The binder covers a mostly helical patch on an HTH merR-type domain-containing protein, where a tyrosine ring lies among charged arginine, glutamate and lysine side chains. All structures and outcomes here are computed predictions, and none has been tested experimentally.

Target sequence: MNLTIGKLAKSCNINVETIRYYQRIGLMRIPESTQSYRYYHQQDLETLSFIQKAKDAGLQLNEIKELLTLNLEDRVEVRHVIEQRLNKIDERIQELQGLKLRLSTWLDECKTTENECCPILMELKQQATTST

Starting minibinder, 63 residues: GPEELRRLIDAGLDAFIELGIPERPGAERYIAEKLAEVEDEDERRALRKALQIAADVVVSANQ

A model of the two together, with the target as the first chain:
């Protein structure tokens, strides 16, 4: 199978620019130009499919790059990548829970006080202060 | 032309990679800064288009 970059992009329903970006960050190879054309093969299609499936599963590009270097037998190494990703997900959940709690607290204050000043707008309109 | 647009997109991709900008707010700040440096309206329009395409690629890929 010999594909131009445009046909490869169409096959995976992505922009050519996305393929070029993956090449720039080392996720995909840049084939040699042997007859004024660059051709992509079945393996390039499989690499793009791998990247898209891993992204859909919640992995980040640096983690995907690491996984692309591993074999089916590398169970311990793969497990470590997934565990690191799970830790990052937990951190994000904690951040979101904190945001939710802050907004919930502001909203509850707004609902339970008869103050004419909106506590939400009062907090948001405070001037920024320099932290040192 | 199409070749100049591609060159501008590639330059934008390189800039975002070099600066480590994987999210929309950082990309938008960079775009605004670069557009402010350009006085010619046709050049600014072409640069905006190129940098927006580059930002869409980087942000989407890093979601």
């Amino acid at each position: 199978m010999n594909l131009t970059i445009g046909k490869l992009a169409k096959s995976c329903n992505i922009n050519v620019e996305t393929i070029r970006y993956y090449q720039r960050i080392g996720l995909m190879r840049i084939p040699e130009s042997t007859q004024s054309y660059r051709y992509y093969h079945q393996q390039d299609l499989e690499t793009l499919s791998f990247i898209q499936k891993a992204k859909d599963a919640g992995l980040q590009l640096n983690e995907i790059k690491e996984l692309l270097t591993l074999n089916l037998e590398d169970r311990v190494e793969v497990r470590h990548v997934i565990e690191q990703r799970l830790n990052k997900i937990d951190e994000r959940i904690q951040e979101l829970q904190g945001l939710k709690l802050r907004l919930s607290t502001w909203l509850d204050e707004c609902k339970t006080t008869e103050n004419e000043c909106c506590p939400i707008l009062m907090e948001l309109k405070q001037q920024a202060t320099t932290s040192t | 032309g199409p070749e100049e647009l591609r060159r501008l997109i590639d330059a934008g991709l390189d800039a975002f990679i070099e600066l480590g900008i994987p999210e929309r707010p950082g990309a938008e700040r960079y775009i605004a800064e670069k557009l402010a440096e350009v006085e010619d309206e046709d050049e600014r329009r072409a640069l905006r288009k190129a940098l927006q395409i580059a930002a869409d690629v980087v942000v989407s890929a890093n979601q």

The binder initially meets the target's Arg24 with helix 1, while helix 3 lies across the target's Tyr21. Each design is compared with the parent sequence, meaning the best one so far.

## Design 1: A61W

Swap in A61W and the predicted binding ends up far weaker. Binder Ala61, near the end of helix 3, rests against target Tyr21 and makes a backbone hydrogen bond to target Lys55. With tryptophan there is no reliable bound pose, perhaps because the indole cannot fit where a methyl group sat.

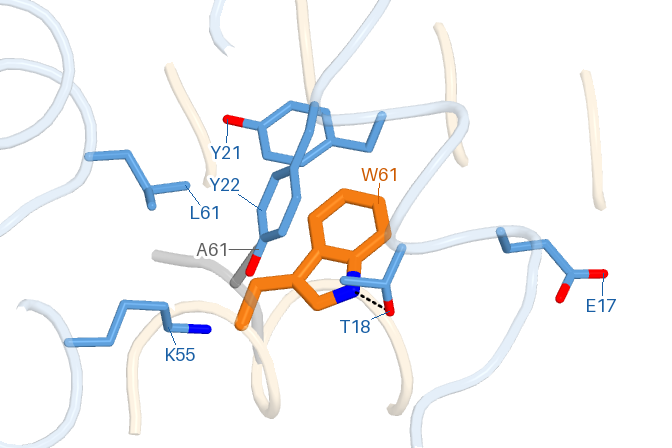
A61W, with the old side chain in gray, the new one in orange, and target residues including Tyr21 and Lys55 in blue. Throughout, dashed lines are the polar contacts of just the one model drawn; the text goes by what most predictions agree on, which may be fewer bonds.

## Design 2: N62V

The prediction for N62V is severely impaired binding. Asn62 on binder helix 3 hydrogen-bonds to target Tyr21, which a valine side chain cannot do. Losing that bond may be why the binder no longer has a clear placement.

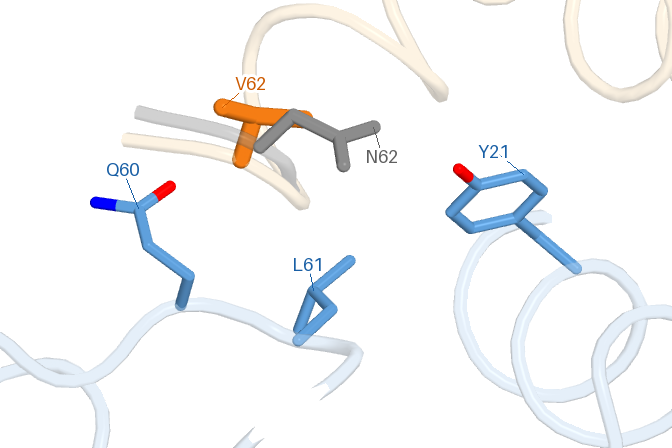
N62V beside target Tyr21, Gln60 and Leu61.

## Design 3: N62E

Against the target, N62E is predicted to perform worse than the parent sequence. The setback is smaller than with valine, though the pose is again uncertain. Glutamate can accept a hydrogen bond, but it adds a charge and cannot donate one, so it may be an imperfect replacement for the amide beside target Tyr21.

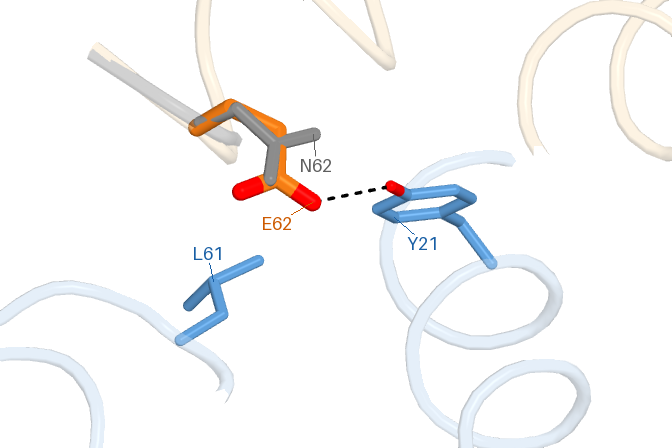
N62E with target Tyr21 and Leu61.

## Design 4: V57S

Put in V57S and you get a much weaker binder in the model. Val57 on binder helix 3 sits against target Glu17 and Tyr21. Serine is smaller and polar, so it probably removes useful nonpolar packing, and no convincing complex emerges.

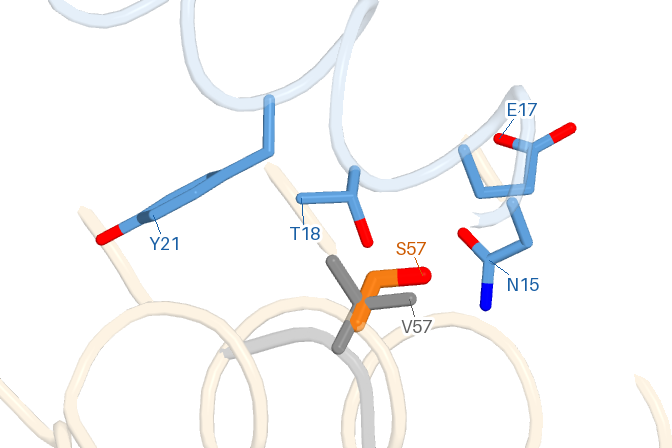
V57S among target Asn15, Glu17, Thr18 and Tyr21.

## Design 5: V58Y

For V58Y, the computed result is impaired binding. Binder Val58, on helix 3, touches target Tyr21, and the new tyrosine does too. The contacts alone don't explain the drop, although a compact side chain may fit against the ring more easily.

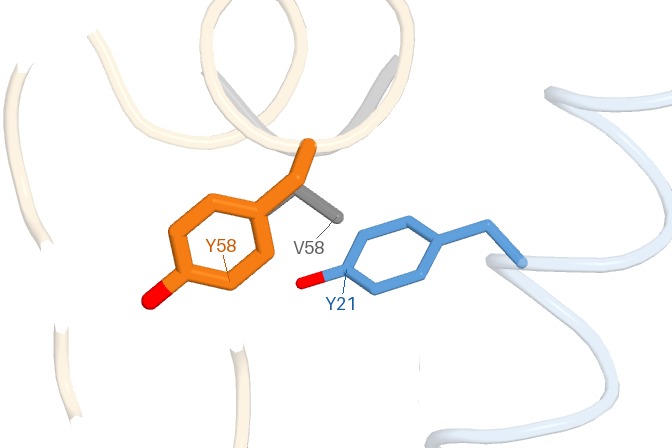
V58Y next to target Tyr21.

## Design 6: D14Q

The D14Q variant is expected to do far worse than the parent sequence. Asp14 on binder helix 1 forms a salt bridge with target Arg24. Neutral glutamine cannot keep that charge pairing, which may explain why this variant has no dependable pose.

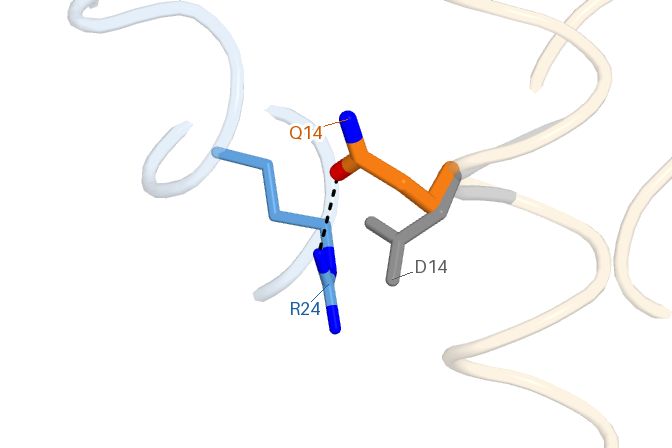
D14Q with target Arg24.

## Design 7: D14S

Make the D14S substitution and predicted binding weakens. Serine also gives up the salt bridge to target Arg24 and leaves the placement in doubt. It costs less than glutamine, so size may matter here as well as charge.

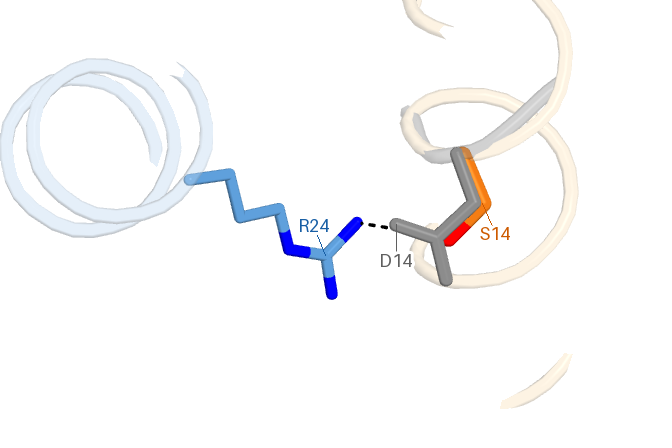
D14S with target Arg24.

## Design 8: R6K, L13Q, D14N

Modelling R6K, L13Q and D14N together gives greatly impaired binding. On binder helix 1, lysine keeps the positive charge that Arg6 holds near target Arg20, glutamine replaces the leucine lying against target Arg24, and asparagine removes a charge paired with that same arginine. No trustworthy pose results, and the blame cannot be divided among the substitutions.

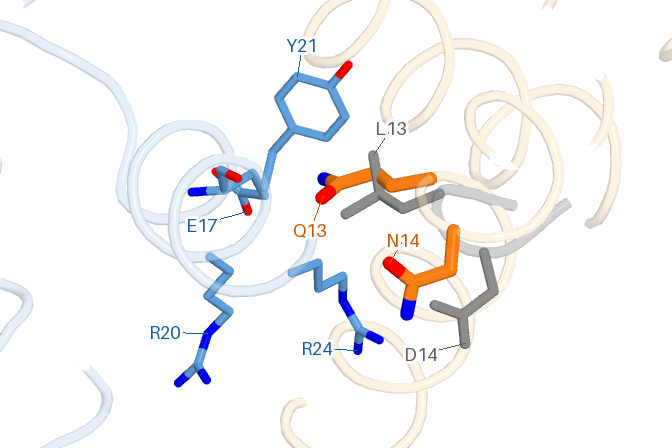
L13Q and D14N laid onto the parent pose, with target Glu17, Arg20, Tyr21 and Arg24.

## Design 9: N62M

Against the target, N62M fares far worse than the parent sequence in the prediction. Methionine is flexible but a poor hydrogen-bond partner for target Tyr21, and the binder's position is unresolved. Both nonpolar replacements for binder Asn62 do worse than glutamate, suggesting that polarity matters here.

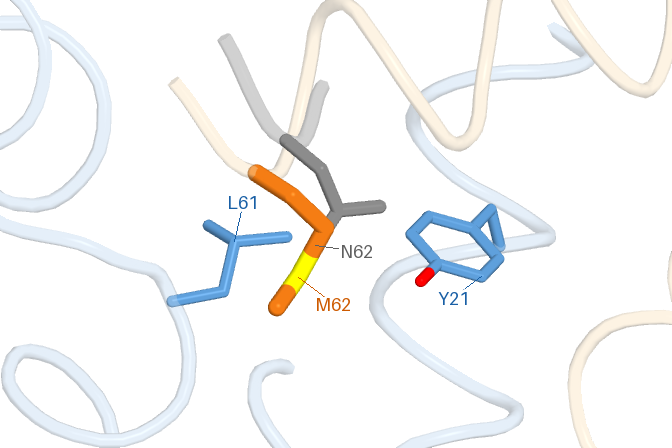
N62M near target Tyr21 and Leu61.

## Design 10: D10W, I17N, N62A

Swap in D10W, I17N and N62A and the binder is predicted to be far weaker. In the parent sequence, binder Asp10 lies against target Arg24 and forms a salt bridge with it, while Ile17, also on helix 1, touches target Tyr21, Arg24 and Ile25. The variant gives up that acid, that hydrophobic side chain and the amide of binder Asn62 at once. Any of these could account for the lack of a credible pose.

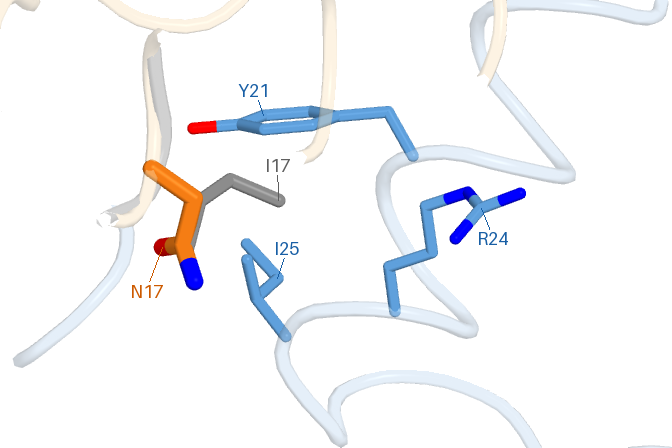
I17N overlaid on the parent pose, with target Tyr21, Arg24 and Ile25.

## Design 11: S60E

The model's output for S60E is improved binding. Ser60 on binder helix 3 makes a backbone hydrogen bond to target Lys55, whereas glutamate only grazes that lysine, so direct contacts don't explain the gain. Longer-range attraction to the lysine or glutamate's greater helix propensity could contribute. S60E is carried forward into the parent sequence.

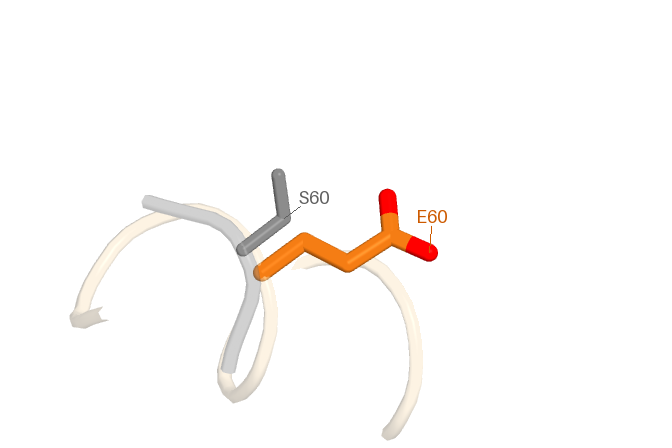
S60E, with no target residue close enough to draw.

## Design 12: V38T, V58L, A61E

The variant with V38T, V58L and A61E is predicted to perform far worse than the parent sequence. Binder Val38 is in a loop with no steady target contact, while Val58 and Ala61 both lean on target Tyr21. The variant cannot be placed with confidence. Crowding around that ring would fit the earlier results with larger residues at 58 and 61, but no substitution is isolated here.

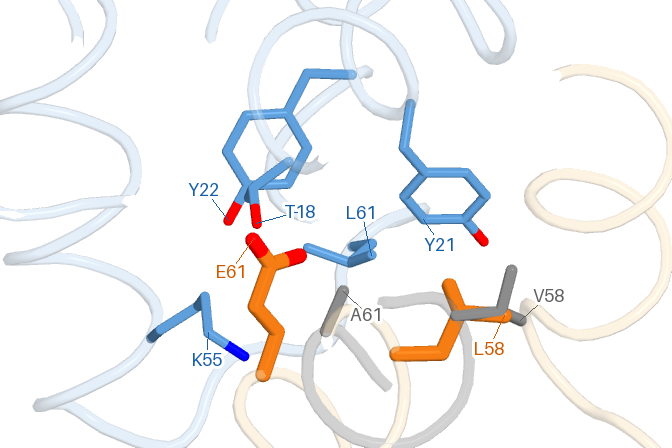
A61E and V58L superimposed on the parent pose, with target residues including Tyr21 and Lys55.

## Design 13: D42E

Introduce D42E and predicted binding stays about level with the parent sequence. Position 42 is on binder helix 3, and neither acid makes lasting contact with the target. Elsewhere, binder Leu13 picks up a contact with target Tyr21, without evident benefit. The substitution is not kept.

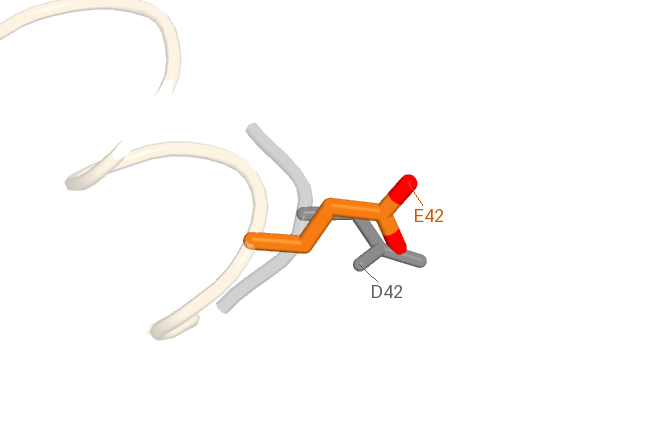
D42E, with no target residue near enough to show.

## Design 14: V59I

For V59I, the prediction is improved binding. Neither valine nor isoleucine at this helix 3 position steadily touches the target. Binder Leu13 gains contact with target Tyr21, but it also does so with D42E, so that is a doubtful explanation. Isoleucine might instead stabilize the binder's own helix or packing. V59I joins S60E in the parent sequence.

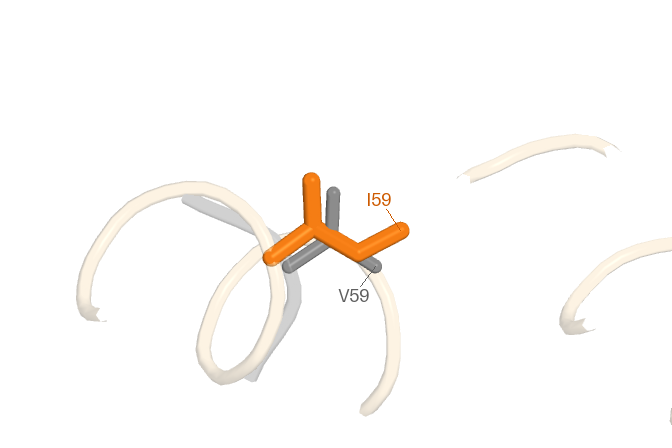
V59I, with no target residue within drawing range.

## Design 15: R6E, L13F, D14G

Against the target, the combination of R6E, L13F and D14G is predicted to outperform the parent sequence. On binder helix 1, Glu6 turns a like-charge encounter with target Arg20 into a salt bridge, although it now sits near the similarly charged target Glu17. Binder Phe13 keeps leucine's contacts with target Tyr21 and Arg24, and its broader ring also reaches Glu17 and Arg20.

Binder Gly14 loses the salt bridge to target Arg24 and hardly touches it. Binder Asp10 keeps its own bridge to that arginine and trades packing for a backbone hydrogen bond, while binder Ile17 loses contact with target Ile25. Since replacing Asp14 alone hurts in earlier designs, gains at 6 and 13 may outweigh a cost at 14, or glycine may suit the new arrangement. Their separate effects are unknown, and all three are carried forward.

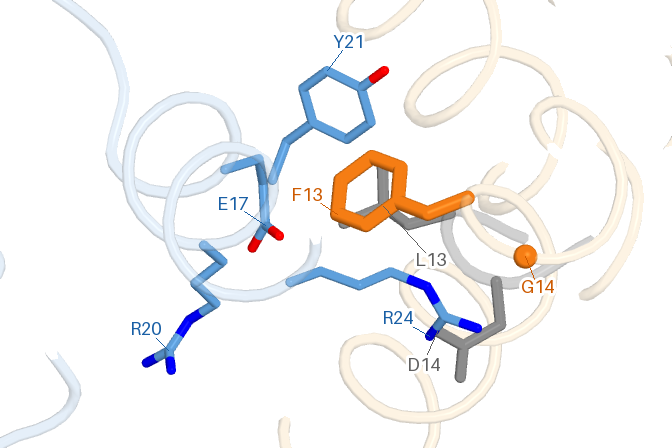
L13F and D14G with target Glu17, Arg20, Tyr21 and Arg24.

## Design 16: E6A, I53E, V57I

Swap in E6A, I53E and V57I and expected binding becomes far weaker. Alanine removes the binder's salt bridge to target Arg20. On helix 3, I53E puts an acid where isoleucine rests against target Glu17, inviting repulsion, and V57I adds bulk beside target Glu17 and Tyr21. Without a reliable pose or separate variants, these remain possible causes, and none of the substitutions is kept.

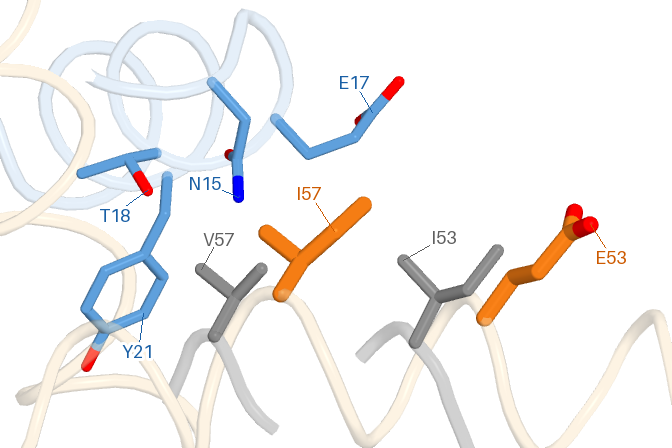
V57I and I53E laid onto the parent pose, with target Asn15, Glu17, Thr18 and Tyr21.

## What the predictions favor

The best overall is design 15, which carries R6E, L13F, D14G, V59I and S60E. It is predicted to bind far better than the starting design, with a confidently modelled interface.

Final sequence: GPEELERLIDAGFGAFIELGIPERPGAERYIAEKLAEVEDEDERRALRKALQIAADVVIEANQ

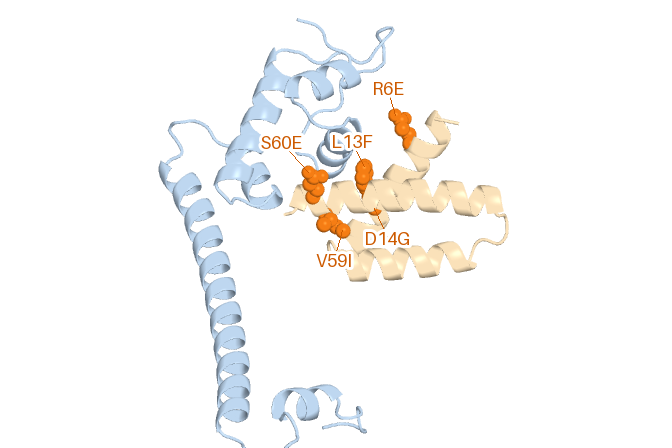
The whole final complex, with the target pale blue, the binder pale orange, and side chains that differ from the start as orange spheres.

The predictions favor a close nonpolar fit around target Tyr21, supplied by binder Phe13 and Ile17 on helix 1 and the compact Val57, Val58 and Ala61 on helix 3. Binder Asn62 adds a hydrogen bond to that tyrosine, Ala61 makes a backbone bond to target Lys55, and Ile9 and Ile53 lie against target Glu17. Acids at binder positions 6 and 10 complement target Arg20 and Arg24. Binder Ile59 and Glu60 are also favored, despite little direct contact.

The predictions argue against bulky residues at binder positions 58 and 61, serine at 57, and replacing the amide at 62. They also discourage removing the acid at 14 on its own, since its loss is tolerated here only as glycine alongside Glu6 and Phe13.